Engineering an Antibody Fv Against SdhE

The starting design was an antibody Fv set against the FAD assembly factor SdhE from Alphaproteobacteria.

Target: MRSWRRGMKEMDLILGPFADTALAALSDADLDAYESLLSENDQDLYLWVTAVRDAPPEHVPILDTIRGSVTAMPR

Starting design: VH: QVQLVQSGGGVVQPRRSLRLSCAASGFTFSSYEMHWVRQAPGKGLEWVAVILSGRGRKYYADSVKGRFTVSRDNSKNTLYLQMNSLRAEDTSVYYCARQRELENDYGRITVAFDTWGQGTLVTVSS VL: QPVLTQPPSASGSPGQRVTISCSGSSSNIFSNGVNWYQQLPGTAPKLLIYSNNKRPSGVPDRFSGSKSGTSASLAISGLQSEDEAVYYCAAHYIFLFGGLVFGGGTKLTVL

Numbering runs sequentially along each chain, without an antibody scheme. Binder residues are marked heavy or light, and all others are the target's. Nothing was measured in a laboratory: every structure and outcome was computed.

Heavy CDR-H2 and CDR-H3 flanked the target loop from Ala51 to Asp54, with heavy Glu101 pairing with Arg53 and heavy Arg108 reaching to Glu10. Light CDR-L3 laid hydrophobic side chains against helical residues including Leu13, Thr50 and Val70.

1. With heavy p.Gly54Asp, heavy p.Arg55Gly and light p.His92Arg, the complex was predicted to be looser than the starting one. Light Arg92 gained hydrogen bonds to Thr50. In CDR-H2, however, heavy Gly55 gave up packing on Pro57, and heavy Asp54 put a negative charge beside the target's Asp54, a plausible source of repulsion.

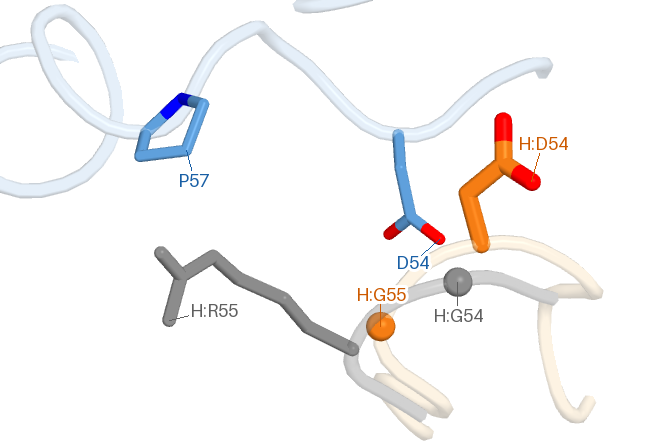
Heavy p.Arg55Gly and p.Gly54Asp near Asp54 and Pro57, with old side chains gray, new ones orange and target residues blue. Only one of the repeated predictions is pictured each time, with dashes for its possible hydrogen bonds; the text counts only contacts that most of the models share.

2. Swapping in heavy p.Glu33Arg, p.Arg108Asp and p.Ile109Val gave a far weaker predicted binder. No reliable pose emerged. Both charge reversals risked repulsion, at heavy 33 near Arg53 and heavy 108 near Glu10, while valine shortened the side chain that had rested on Leu47.

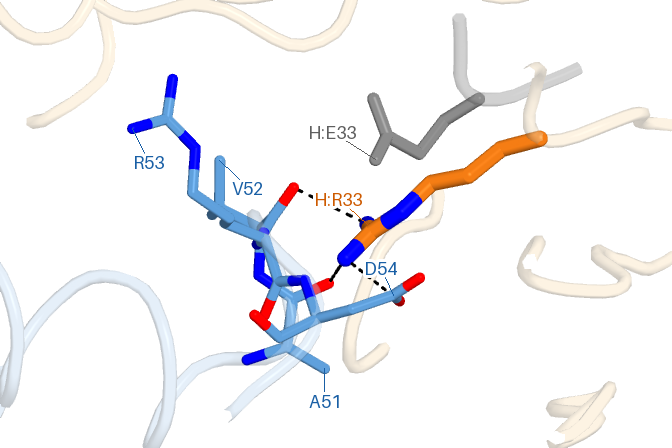
Heavy p.Glu33Arg beside Val52, Arg53 and Asp54.

3. The computed call for heavy p.Arg108Tyr was a loss. The mutant could not be placed confidently. Tyrosine could not reproduce the salt bridge to Glu10, which probably mattered while that acid had no other charged partner.

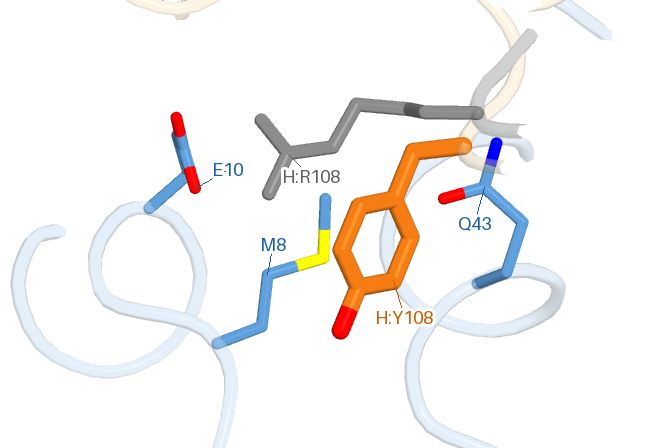
Heavy p.Arg108Tyr with Met8, Glu10 and Gln43.

4. Carrying heavy p.Ser53Leu, light p.Ser31Phe and light p.Phe97Asn, the binder was expected to fall far short of the working design. Its position was uncertain. Two peripheral serines became bulky, and a small polar amide replaced the ring lying on Thr50, Arg67 and Val70. Losing that ring was a likely, though unisolated, cause.

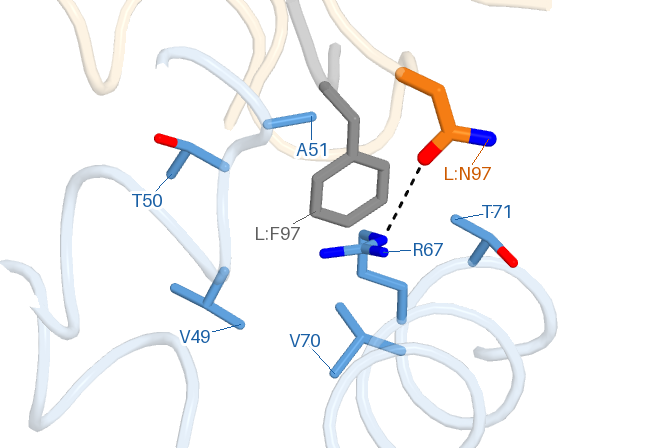
Light p.Phe97Asn with Thr50, Arg67 and Val70.

5. Heavy p.Arg55Gly, heavy p.Arg57Asn and light p.Gly98Ser made a worse predicted binder. Both arginines had touched Asp54, and light Gly98 had shared a backbone hydrogen bond with Thr50. Without a dependable pose, it was unclear which disturbance counted.

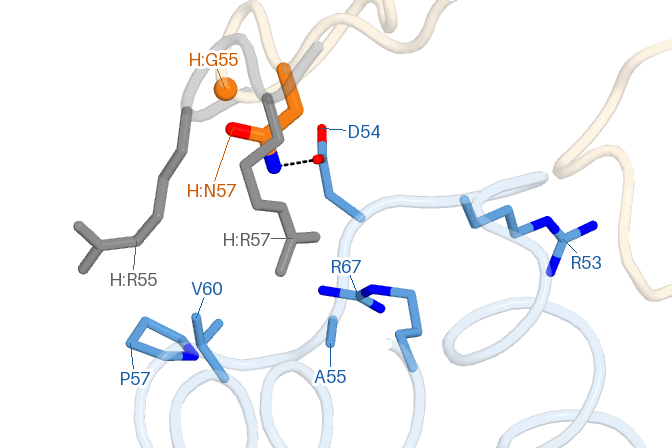
Heavy p.Arg57Asn and p.Arg55Gly around Asp54, Pro57 and Arg67.

6. In the model, heavy p.Tyr59Leu appeared to leave the binder far worse at binding. No convincing arrangement was found. The tyrosine had packed on Ala51 and hydrogen-bonded to Arg67, and leucine, with neither a flat ring nor a hydroxyl, presumably could not fill its role.

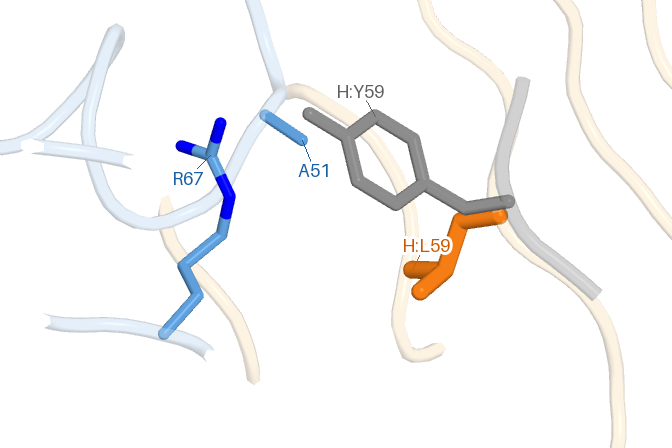
Heavy p.Tyr59Leu, superimposed on the earlier pose, with Ala51 and Arg67.

7. With light p.His92Arg alone, the complex was predicted to be tighter. Histidine had only grazed Thr50 and Val52, whereas the longer arginine hydrogen-bonded to the Thr50 backbone and packed on Val52. Light Phe30 also met Lys9, although some CDR-H2 contacts lapsed. This became the working design, and it suggested that the heavy mutations had caused the first mutant's loss.

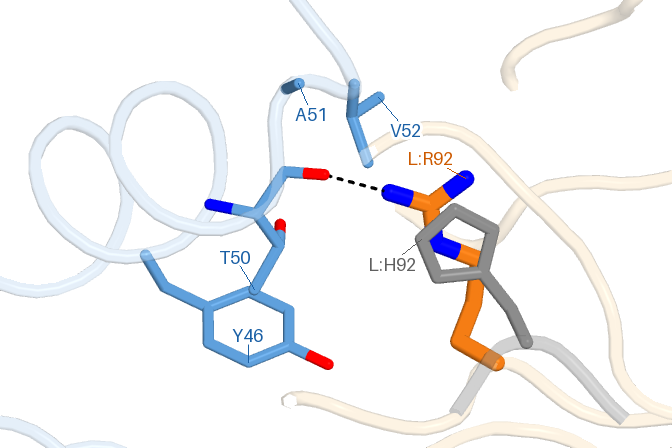
Light p.His92Arg beside Thr50 and Val52.

8. Introducing heavy p.Glu101Asp, light p.Ser31Ala and light p.Ile94Phe produced a much weaker modelled binder. The pose was unresolved. Light Ser31 had contributed little contact, but aspartate may have been too short for the Arg53 salt bridge, or phenylalanine too large where isoleucine had fitted against Glu10, Leu13 and Ile14.

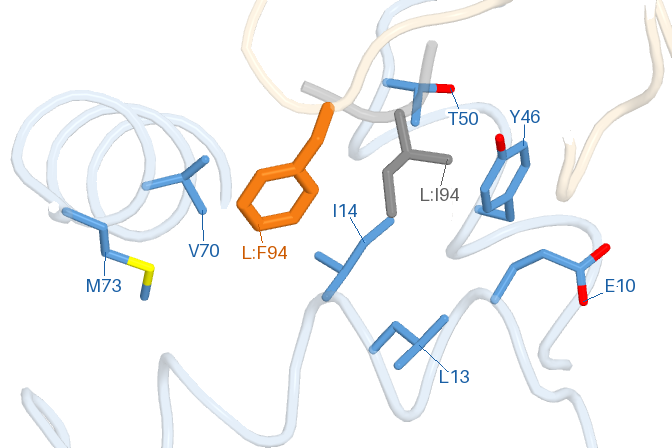
Light p.Ile94Phe with Glu10, Leu13 and Ile14.

9. The predicted verdict on heavy p.Arg55Gln was essentially no change. Glutamine traded a salt bridge with Asp54 for a backbone hydrogen bond and still bonded to the Ala55 backbone. Heavy Gly54 and Gly56 added backbone bonds to Asp54, so the charge seemed dispensable. The working design stayed as it was.

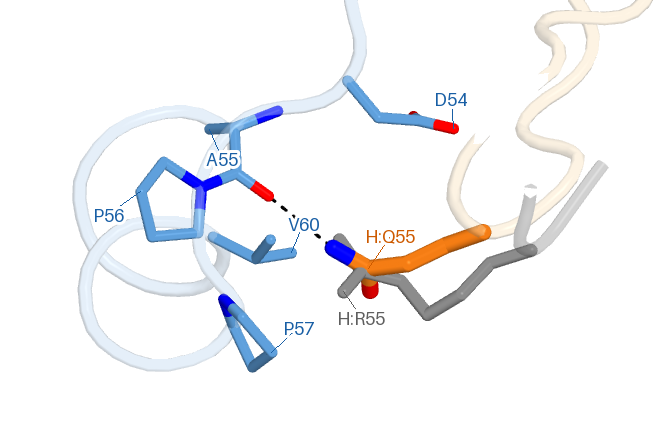
Heavy p.Arg55Gln near Asp54 and Ala55.

10. With heavy p.Arg108Glu, light p.Ser27Tyr and light p.Gly98Tyr included, the binder was expected to underperform the working design. Heavy Glu108 forfeited the Glu10 salt bridge, and light Tyr27 remained marginal. Light Tyr98 packed on Ala51 and Arg67, but its backbone bond to Thr50 disappeared, as did the bond from heavy Tyr59 to Arg67. The added bulk apparently did not repay these losses.

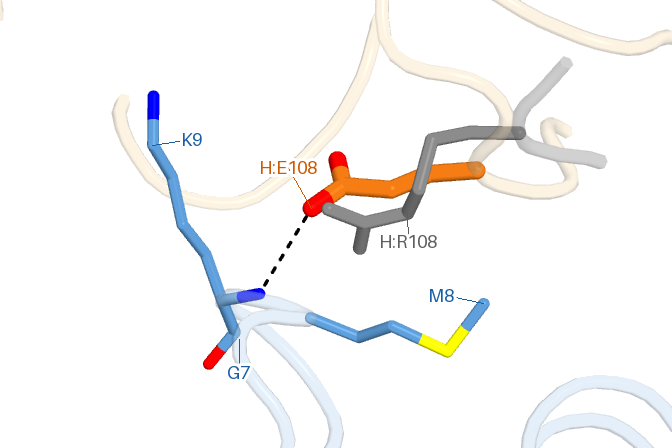
Heavy p.Arg108Glu near Met8 and Lys9, with the old binder superimposed on the new pose.

11. Heavy p.Arg55Gln, heavy p.Arg108Tyr and light p.Phe30Gly made a better predicted binder. Heavy Gln55 packed on Asp54 and Pro57, and heavy Gly56 and Arg57 gained backbone bonds to Asp54. Heavy Tyr108 settled on Met8 and Gln43, while light Gly30 all but released Lys9. Light Arg92 left Val52 and paired with Glu10, which may explain why the previously costly tyrosine was now accommodated. No single mutation could be credited, and all three entered the working design.

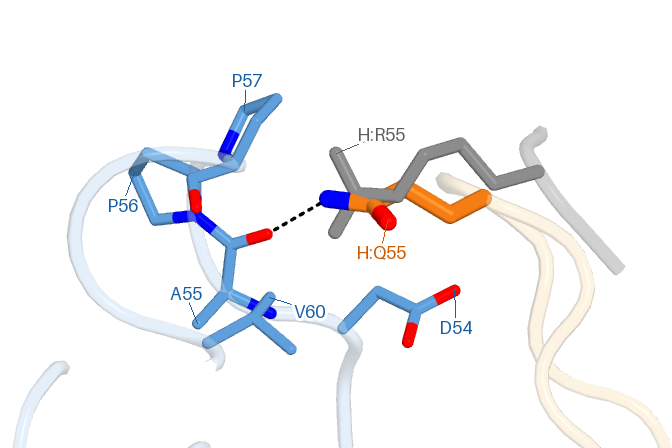
Heavy p.Arg55Gln with Asp54 and Pro57.

12. In the model, heavy p.Glu33Met, heavy p.Leu52Val and light p.Phe95Met appeared to impair binding severely. The mutant had no trustworthy placement. Methionine removed a peripheral charge near Arg53, valine trimmed a side chain packed on Arg53 and Asp54, and a flexible chain replaced the ring against Val70, Met73 and Arg75. Any of these could have contributed.

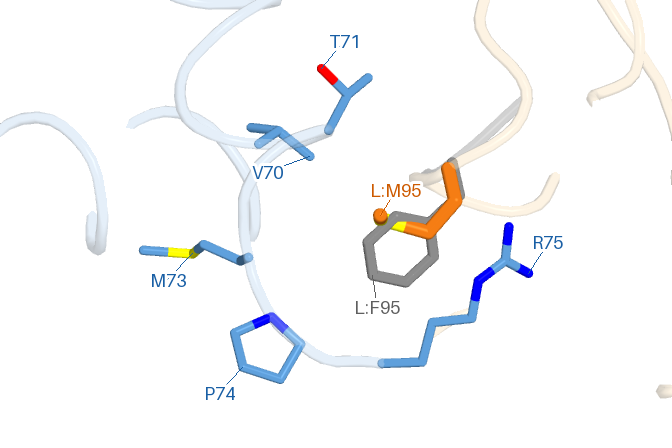
Light p.Phe95Met with Val70, Met73 and Arg75.

13. With the reversion light p.Arg92His, the complex was predicted to be far looser. Histidine packed on Thr50 but made no salt bridge to Glu10, and light Asn32 lost its hydrogen bond to the same acid. With heavy 108 now uncharged, Glu10 was left without a positive partner, which probably accounted for the steep drop.

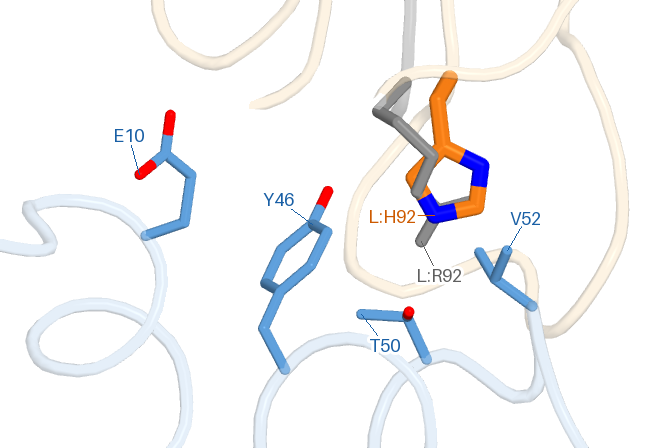
Light p.Arg92His with Glu10 and Thr50.

14. Swapping in heavy p.Tyr59Leu, heavy p.Tyr108Lys and light p.Gly98Trp left a far weaker predicted binder. No pose was secure. The mutations removed rings from Ala51 and from Met8 and Gln43, and added a large one where the backbone met Thr50. The leucine had already been damaging by itself, so the other two could not be judged.

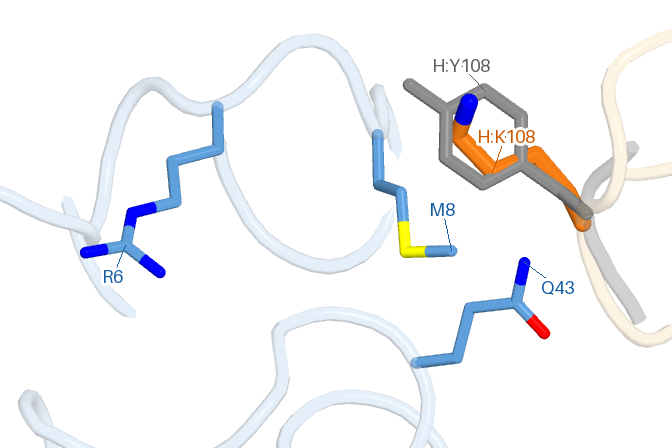
Heavy p.Tyr108Lys, superimposed on the earlier pose, with Met8 and Gln43.

15. The computed call for heavy p.Arg57Lys, p.Glu101Arg and p.Gly107Ser was a loss. Heavy Lys57 kept the salt bridge to Asp64 but no longer packed on Asp54. Heavy Arg101 scarcely reached Arg53, as might be expected of like charges, and heavy Ser107 lacked the glycine's backbone bond to Gln43. A new salt bridge from heavy Asp62 to Arg75 evidently did not compensate.

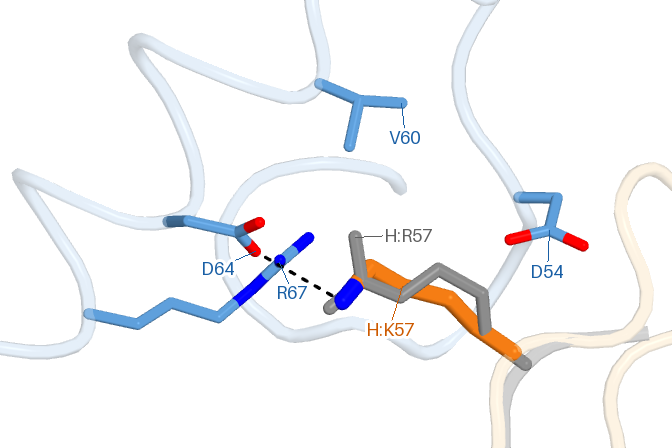
Heavy p.Arg57Lys among Asp54, Asp64 and Arg67.

16. Bearing heavy p.Gly54Glu, heavy p.Tyr59Ala and light p.Ile94Leu, the binder was expected to trail the working design badly. Its placement was doubtful. An acid again lay near Asp54, the ring on Ala51 was again removed, and the side chain on Glu10 and Leu13 changed shape. Earlier mutants made the heavy mutations the likelier causes.

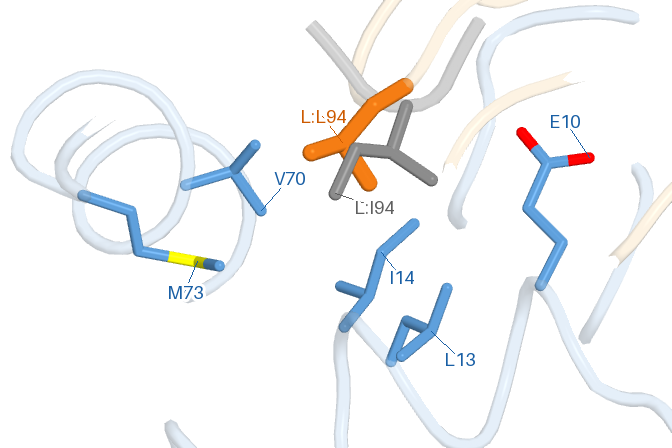
Light p.Ile94Leu, superimposed on the earlier pose, with Glu10 and Leu13.

The best design was mutant 11, carrying heavy p.Arg55Gln, heavy p.Arg108Tyr, light p.Phe30Gly and light p.His92Arg. It was predicted to bind far better than the start, although its modelled interface was only moderately confident.

Final design: VH: QVQLVQSGGGVVQPRRSLRLSCAASGFTFSSYEMHWVRQAPGKGLEWVAVILSGQGRKYYADSVKGRFTVSRDNSKNTLYLQMNSLRAEDTSVYYCARQRELENDYGYITVAFDTWGQGTLVTVSS VL: QPVLTQPPSASGSPGQRVTISCSGSSSNIGSNGVNWYQQLPGTAPKLLIYSNNKRPSGVPDRFSGSKSGTSASLAISGLQSEDEAVYYCAARYIFLFGGLVFGGGTKLTVL

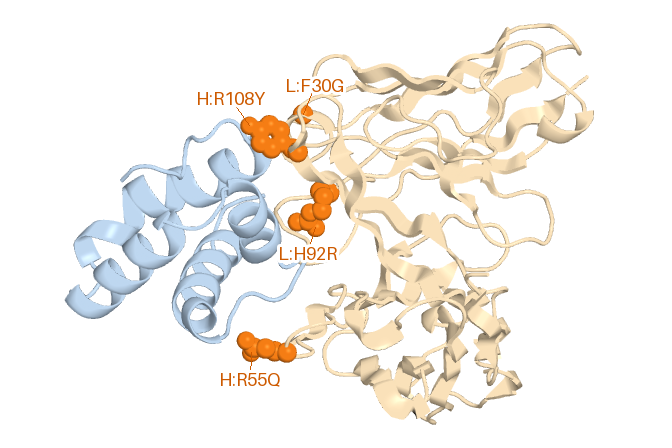
The final complex, with the target pale blue, the binder pale orange and side chains that differ from the start as orange spheres.

The predictions most clearly favored a positive partner for Glu10, finally supplied by arginine at light 92, and a tyrosine at heavy 59 against Ala51. Tyrosine at heavy 108 suited Met8 and Gln43 only in the design where light Arg92 had taken over Glu10. Asp54 was held by CDR-H2 backbone bonds, with either glutamine or arginine acceptable at heavy 55.

Less directly, the combined mutants favored keeping glutamate at heavy 101 for Arg53, isoleucine at light 94 for Leu13, phenylalanines at light 95 and 97 around Val70, and glycine at light 98 beside Thr50. The changes to avoid, on these predictions, were acids beside Asp54 or Glu10, positive charges facing Arg53, removal of the packed CDR-H2 and CDR-L3 rings, and any mutation that left Glu10 unpaired.